# Binding the C-terminal helix of an ArsR-type protein

The target is an HTH arsR-type domain-containing protein from Bacillota, and the sequence shown may be one domain of it. The site runs along its C-terminal helix and takes in an acidic patch earlier in the chain.

Target sequence: MAEEIVTKLTADFFKTLSHPVRVGILRLLKDGERCVCEMIEELDIEQSNLSQHLGVMKKQGLIDSRKDGQKVMYRVIYPSVFDVVDAVEKTLSEQIAHSQSFLKFLK

Starting design, an 84-residue minibinder: NNGVEDPAIRAELREMRKTAGDIAASTMRQIFSTRAAMEEILRRGPDSGEAKAALESLKKLLEALFDKFDAITAIQATLERLLQ

Modelled complex:
């Protein structure tokens, strides 16, 4: 029972990250808080689209917001999420390296 | 230090960055699937003339895909520098 709950929650976590915009949001927040205006500019998306994705991530408890004057600032609550992103990037790099080595070996 | 300042040009560069990213991701997926296809031929026994010809064709494709991937990543690096 506890294993099934953790498995389901783990799947929900990955589902939250299963969108290019939301991965992009995490990358922008890696070095600290960002305002909505900065994220719109960097991601080249409409504000309503960004707000929808921020909502999904906030509901999952991955990001939080605070007001700073007229700006709304977002931050990542748990920096360990970046270890997950880094692990995926490492896996993709390994797949590329494997494919390159495979090509050279067949020469 | 010489990033582009003109907002209209910056907007165009961001669109190019998005397109380059889509191409890079598609190319990477093609690299993975091409390698997987070659591995399957090798597992099944590559001794027939048809299997050898298929491997040679896929090898040439894989080489071309890596050339394409290298080119698109160089373009991405240039776009990131211009958008700094």
């Amino acid at each position: 029972m506890a294993e099934e709950i953790v498995t389901k929650l783990t799947a929900d976590f990955f589902k939250t990250l299963s969108h290019p915009v939301r991965v992009g949001i995490l990358r922008l927040l890696k070095d600290g808080e960002r305002c909505v205006c900065e994220m719109i500019e960097e991601l080249d998306i409409e504000q309503s689209n960004l707000s929808q994705h921020l909502g999904v991530m906030k509901k999952q408890g991955l990001i939080d917001s605070r007001k700073d004057g007229q700006k709304v600032m977002y931050r990542v609550i748990y920096p360990s999420v970046f270890d997950v992103v880094d692990a995926v990037e490492k896996t993709l790099s390994e797949q590329i390296a494997h494919s390159q080595s495979f090509l050279k070996f067949l020469k | 230090n010489n990033g582009v300042e003109d907002p209209a040009i910056r907007a165009e560069l961001r669109e190019m960055r998005k397109t380059a990213g889509d191409i890079a991701a598609s190319t990477m997926r093609q690299i993975f699937s091409t390698r997987a296809a070659m591995e399957e031929i090798l597992r099944r026994g590559p001794d027939s003339g048809e299997a050898k010809a298929a491997l040679e064709s896929l090898k040439k494709l894989l080489e071309a895909l890596f050339d394409k991937f290298d080119a698109i990543t160089a373009i991405q690096a240039t776009l990131e520098r211009l958008l700094q």

In the starting design, the binder's R14 and R17 form salt bridges with E41 and E42 of the acidic patch. Farther along binder helix 1, M28, I31 and F32 gather around the target's I96, while R35 lies against the target's H98, S99 and F102. Binder helix 2 covers the target's L103 with L62, E63 and F66.

All structures and outcomes here come from computation, and none is a measurement of binding. Each mutant is built on and compared with the reference, meaning the best design up to that point.

## The acidic patch and the middle of the target helix

R14L is predicted to be tolerated, ranking about level with the starting design. The binder's arginine rests on the target's E41 and pairs with its charge, whereas leucine gives up the salt bridge and lies against the target's D44. That charge pair seems to contribute little, as is common for salt bridges exposed to water. The reference stays as it is.

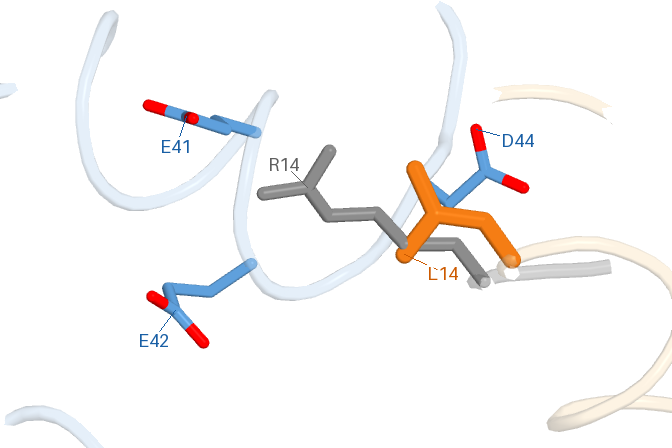
R14L beside the target's E41, E42 and D44, with the old side chain in gray, the new one in orange and target residues in blue. In every panel, a dashed line is a polar contact in that particular model; some don't hold up in repeat predictions, and the text doesn't count them.

The R35H mutant is expected to be a stronger binder and becomes the reference. Like arginine, histidine contacts the target's H98, S99 and F102 and hydrogen bonds to S99. Nearby, the binder's M38 reaches the target's L106, and the binder's E39 loses its hydrogen bond to H98. Since position 35 keeps the same partners, the gain may come from a compact ring meeting them with less flexibility to give up.

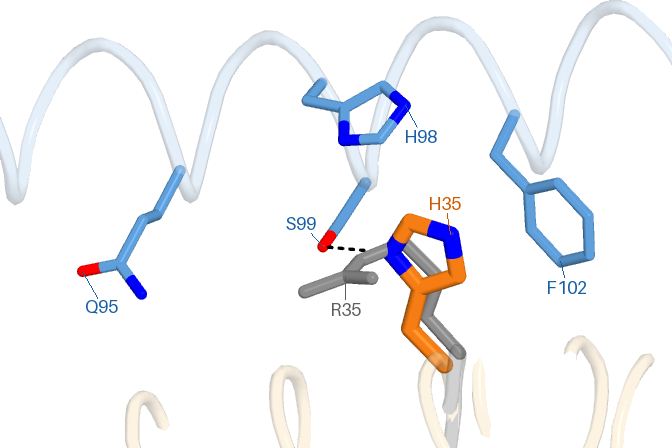
R35H with the target's Q95, H98, S99 and F102.

Together, E15Y, M28L and F66N underperform by a wide margin in silico and are set aside. In the reference, the binder's E15 sits near the like charge of the target's D44, M28 touches the target's L92 and I96, and F66 lies over the target's S99 and Q100. The mutant cannot be placed reliably on the target. Disturbed nonpolar packing on both binder helices is a plausible cause, but no single mutation can be blamed.

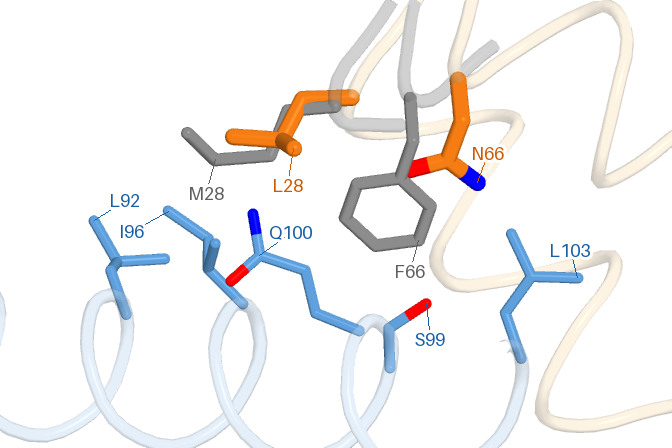
F66N and M28L with the target's L92, I96, S99, Q100 and L103.

The combination of H35W, E39N and F66T is predicted to be severely damaging and is dropped. No dependable bound structure emerges, so only the old contacts offer a guide. Tryptophan may crowd the space histidine fills among the target's H98, S99 and F102, asparagine shortens a side chain that touches F102, and threonine removes the ring covering the target's S99 and Q100. Any or all of these could matter.

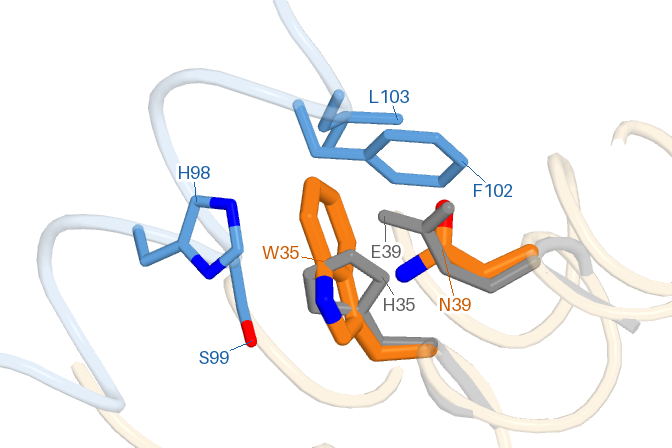
H35W and E39N, drawn on the reference pose with the target's H98, S99, F102 and L103.

## Binder helix 2 and the target's L103

L58D leaves predicted binding about the same and is not adopted here. Neither leucine nor aspartate at this binder position keeps a steady hold on the target. Elsewhere, the binder's F66 picks up the target's L103 while M38 lets go of the target's L106. A position outside the contact surface can apparently accept even a switch from nonpolar to charged.

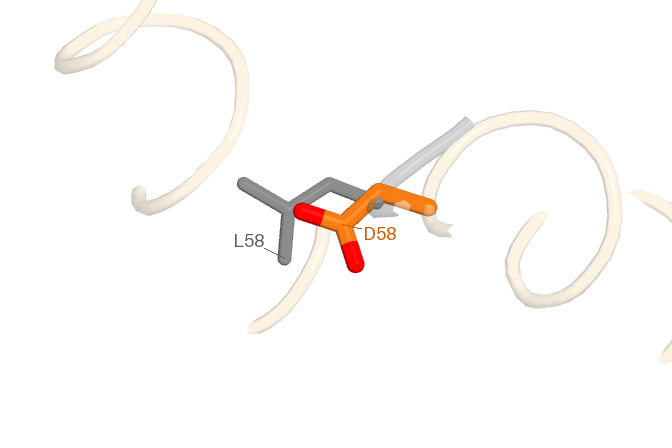
L58D on the binder, with no target residue close enough to draw.

The E63Q mutant performs much like the reference in silico and does not replace it. Glutamine leans on the target's L103 just as glutamate does, although the binder's M38 again loses the target's L106. The two side chains are nearly the same shape, which suggests that this contact uses their carbon stem and has little need of the negative charge.

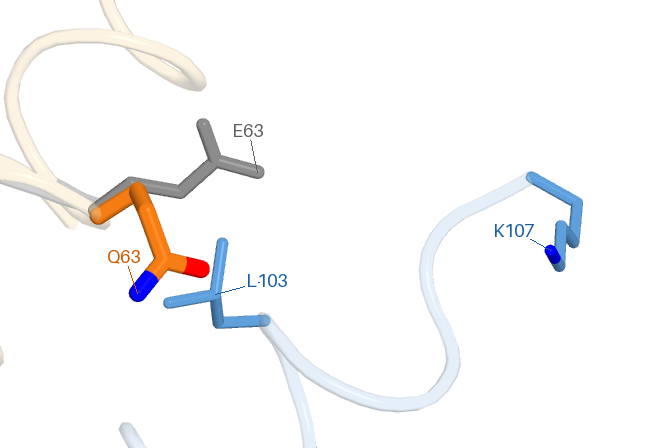
E63Q next to the target's L103 and K107.

A64D is predicted to be tolerated, with no gain to carry forward. Binder position 64 makes no lasting target contact as either alanine or aspartate, and the one change at the interface is that the binder's F66 touches the target's L103. The added carboxylate probably points into solvent, where it costs little.

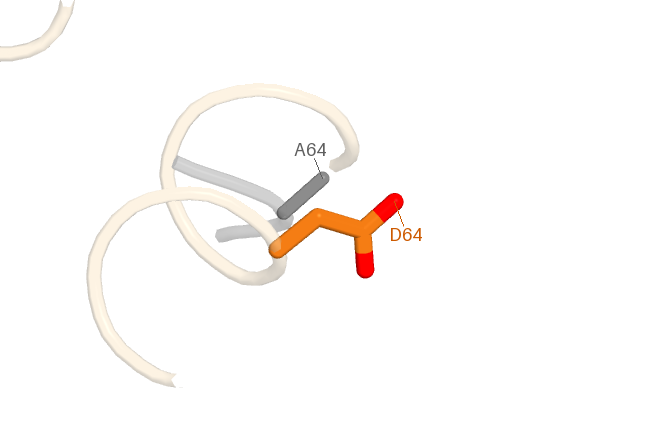
A64D on the binder, with no target residue near enough to appear.

With L62R, the design is expected to be a far weaker binder, so leucine stays. The binder's L62 sits against the target's L103, and the arginine mutant yields no trustworthy bound arrangement. A long, charged side chain is probably hard to accommodate where two leucines meet, because burying it means stripping away its water. The contrast with positions 58 and 64 suggests that the cost of a new charge on this helix depends on whether it faces the target.

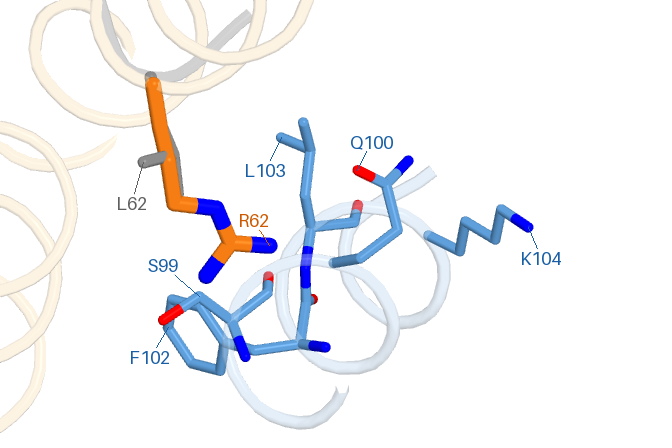
L62R, drawn on the reference pose with the target's S99, Q100, F102, L103 and K104.

## Binder helix 1, from the target's E41 to F102

R14Y makes no appreciable difference in silico, and the reference keeps arginine. Tyrosine only grazes the target's E41, E42 and D44, so the salt bridge to E41 disappears. The binder's R17 also loses its bridge to E42, while F66 gains the target's L103. That both charge pairs can go at so little cost suggests that neither anchors the complex.

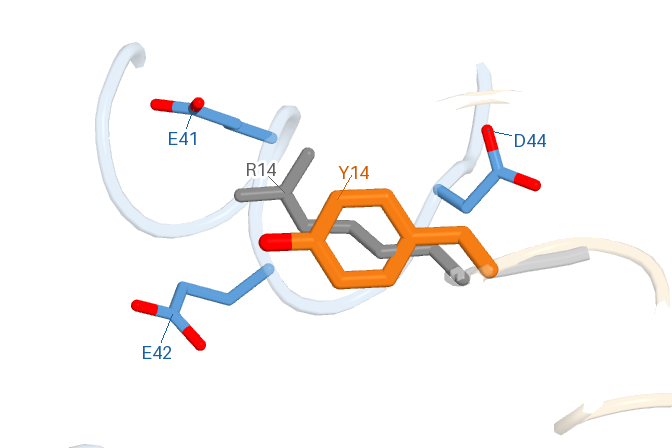
R14Y near the target's E41, E42 and D44.

M28V is predicted to be advantageous and joins R35H in the reference. Methionine spans the target's L92 and I96, whereas valine touches only I96, and the binder's I31 stops contacting that residue. These lost contacts do not explain the gain. One possibility is that a short, rigid, nonpolar side chain lets the helices settle together more comfortably.

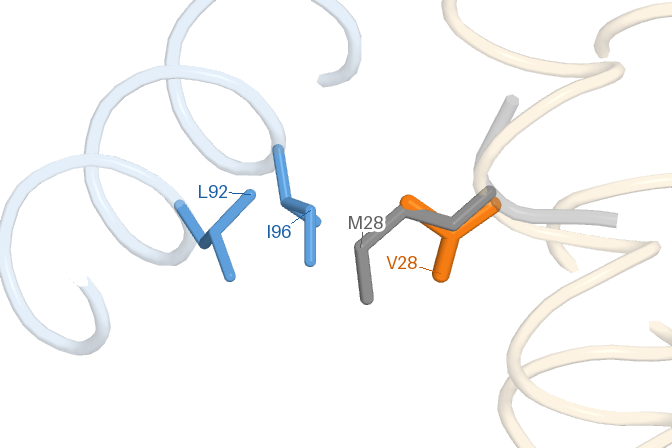
M28V opposite the target's L92 and I96.

The H35M mutant underperforms heavily in silico and is discarded. Methionine still touches the target's S99 and F102, but it loses both the packing against H98 and the hydrogen bond to S99. The binder's E39 and L62 also come away from F102. A flexible nonpolar chain seems a poor substitute for a polar ring on this partly polar stretch of helix.

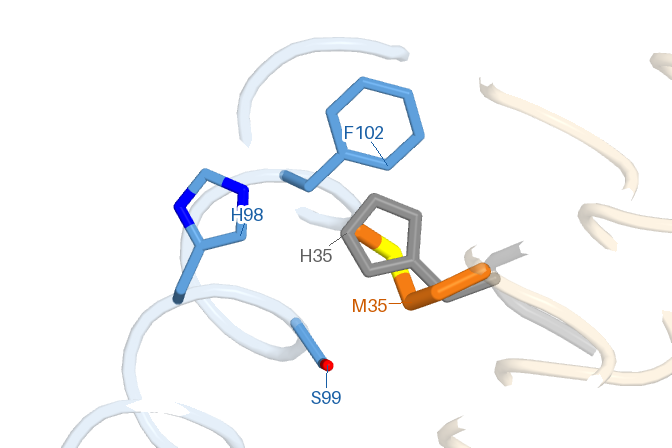
H35M with the target's H98, S99 and F102.

Q30G is predicted to be neutral, leaving the reference unchanged. Neither residue at this binder position has a consistent partner on the target. Glycine usually makes a helix less stable, but any such cost does not show in this comparison.

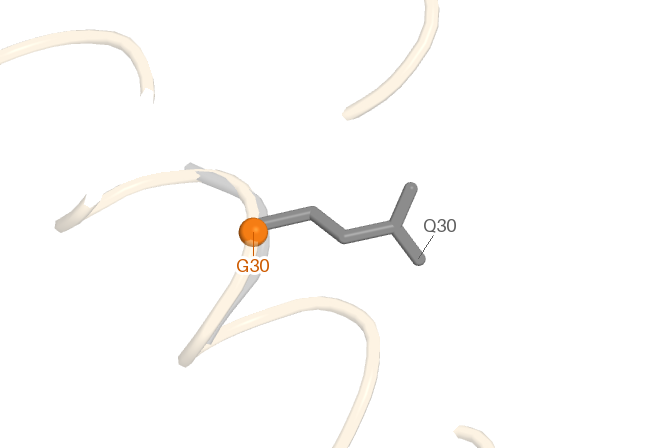
Q30G on the binder, with no target residue within drawing range.

V28Y is expected to give a weaker binder and is not kept. Tyrosine reaches the target's L92 as well as I96 and adds a hydrogen bond to the target's Q95, and the binder's I31 regains I96. However, the binder's F32 loses both Q95 and I96, and K59 loses the target's L106. The bulky ring appears to make its own contacts at the expense of more useful ones.

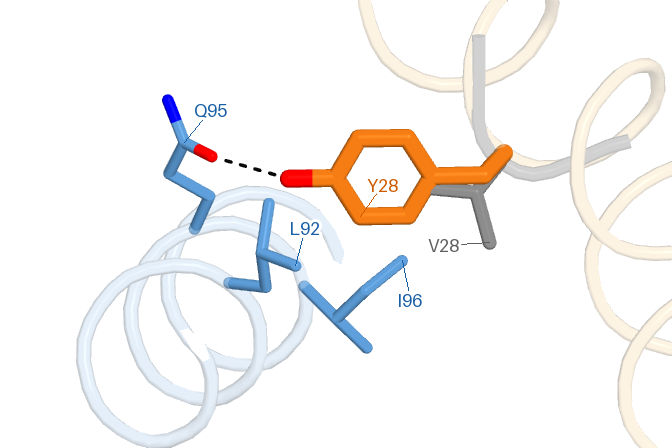
V28Y with the target's L92, Q95 and I96.

At the same position, V28E is predicted to be highly damaging, and valine remains. Glutamate still touches the target's I96, but the binder shifts its position on the target. A carboxylate pressed against isoleucine has nothing to compensate for the water it loses, which may drive the movement. Among the single mutations here, small and nonpolar fares best.

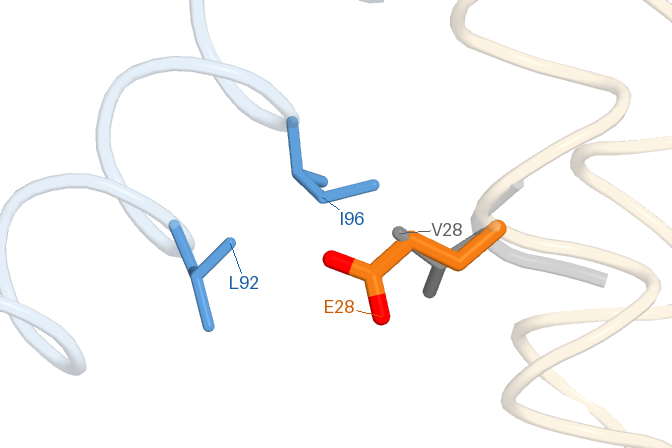
V28E beside the target's L92 and I96.

## Around the target's S99, Q100 and D44

A mutant carrying H35M, F66Q and F69Y is expected to be a much weaker binder and is set aside. In the reference, the binder's H35 hydrogen bonds to the target's S99, F66 covers the target's S99, Q100 and L103, and F69 meets the target's I96. The mutant's placement is too uncertain to assign new contacts. H35M alone is already very costly, so the effect of making the two phenylalanine positions more polar cannot be separated out.

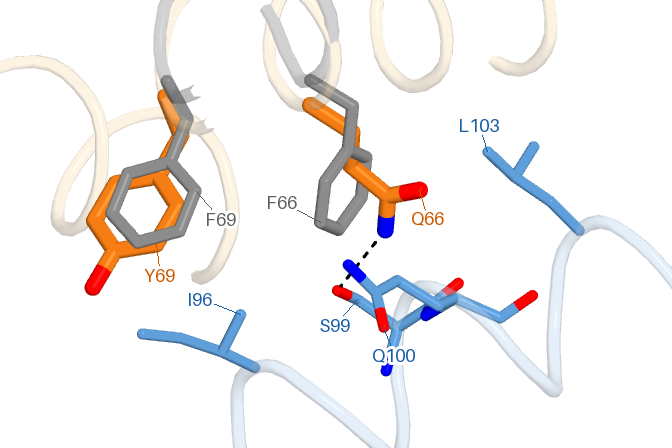
F66Q and F69Y with the target's I96, S99, Q100 and L103.

H35Q falls far below the reference in silico, so histidine is retained. Glutamine hydrogen bonds to the target's H98 and S99 and lies against S99 and F102, yet it no longer packs against H98, and the binder's L62 loses F102. Hydrogen bonding alone therefore seems insufficient. Arginine and histidine both pack against H98 while bonding to S99, a combination that neither methionine nor glutamine achieves.

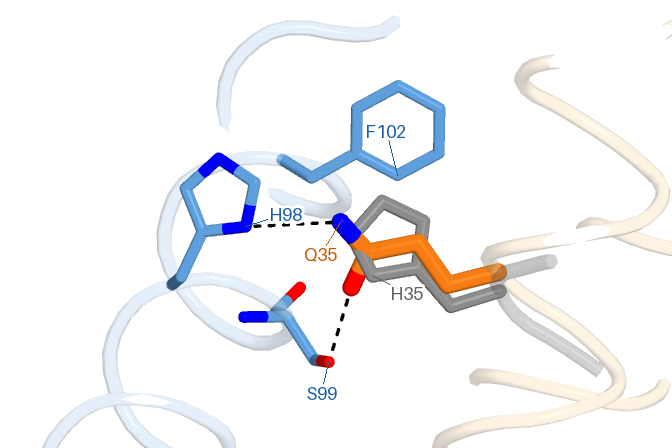
H35Q among the target's H98, S99 and F102.

Combining E15R, Q30G and L58D is predicted to be advantageous, and all three enter the reference. The binder's E15 has no steady target contact beforehand, while R15 brushes the target's D44 and the binder's K18 gains a hydrogen bond to the D44 backbone. Positions 30 and 58 remain out of contact. Positive charge near the acidic patch is a reasonable explanation, since Q30G and L58D are each neutral in earlier mutants. E15R is never tested alone, however, so the gain belongs to the set.

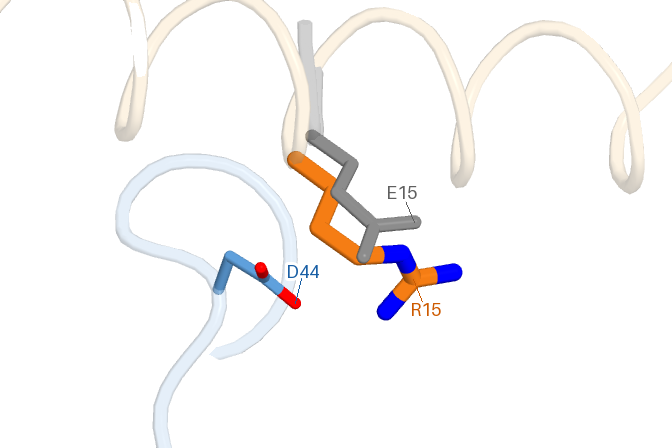
E15R near the target's D44.

The F66S mutant is expected to be a weaker binder and is not carried forward. Phenylalanine spreads across the target's S99, Q100 and L103, whereas serine offers only a hydrogen bond to Q100. The binder's D70 also gains a hydrogen bond to Q100. These polar links apparently do not repay the loss of a broad ring covering the target helix.

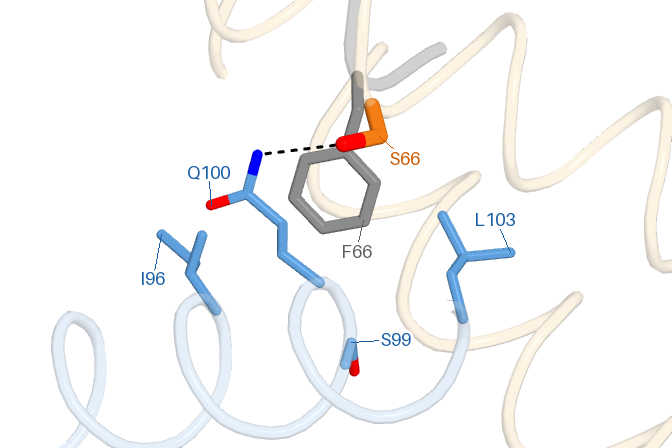
F66S with the target's I96, S99, Q100 and L103.

## The whole interface

The best design of the series carries E15R, M28V, Q30G, R35H and L58D. It far outperforms the starting design in silico, and its interface is predicted with confidence.

Final sequence: NNGVEDPAIRAELRRMRKTAGDIAASTVRGIFSTHAAMEEILRRGPDSGEAKAALESDKKLLEALFDKFDAITAIQATLERLLQ

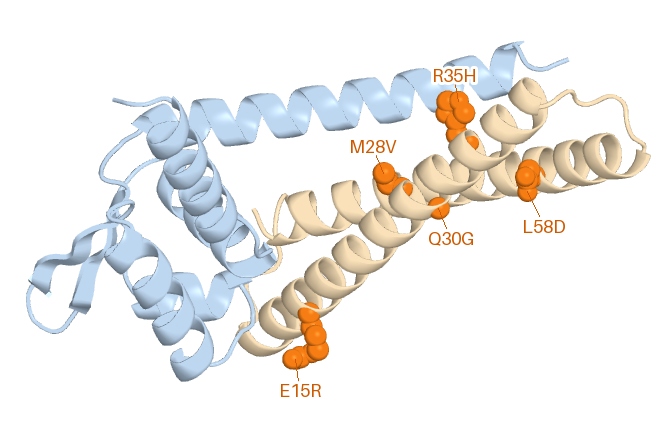
The final complex, with the target in pale blue, the binder in pale orange and side chains that differ from the start as orange spheres.

The predictions favor a binder that fits closely along the target helix from I96 to L103. At binder position 35 they prefer histidine, which packs against the target's H98 and F102 while hydrogen bonding to S99. They favor a small nonpolar residue, valine, at position 28 against I96, along with leucine at 62 against F102 and L103 and phenylalanine at 66 across S99, Q100 and L103. The binder's F32, F69, M38 and L42 add modelled packing around I96 and F102, though none is varied alone.

At the acidic patch, a positively charged binder surface appears suitable, although the salt bridge from position 14 is replaceable. Binder positions 30, 58, 63 and 64 also accept the mutations tried. The changes to avoid lie in the center of the interface: tyrosine or glutamate at 28, methionine or glutamine at 35, arginine at 62, and a small polar residue in place of the ring at 66. Along this helix, the predictions favor keeping a close fit over adding hydrogen bonds at its expense.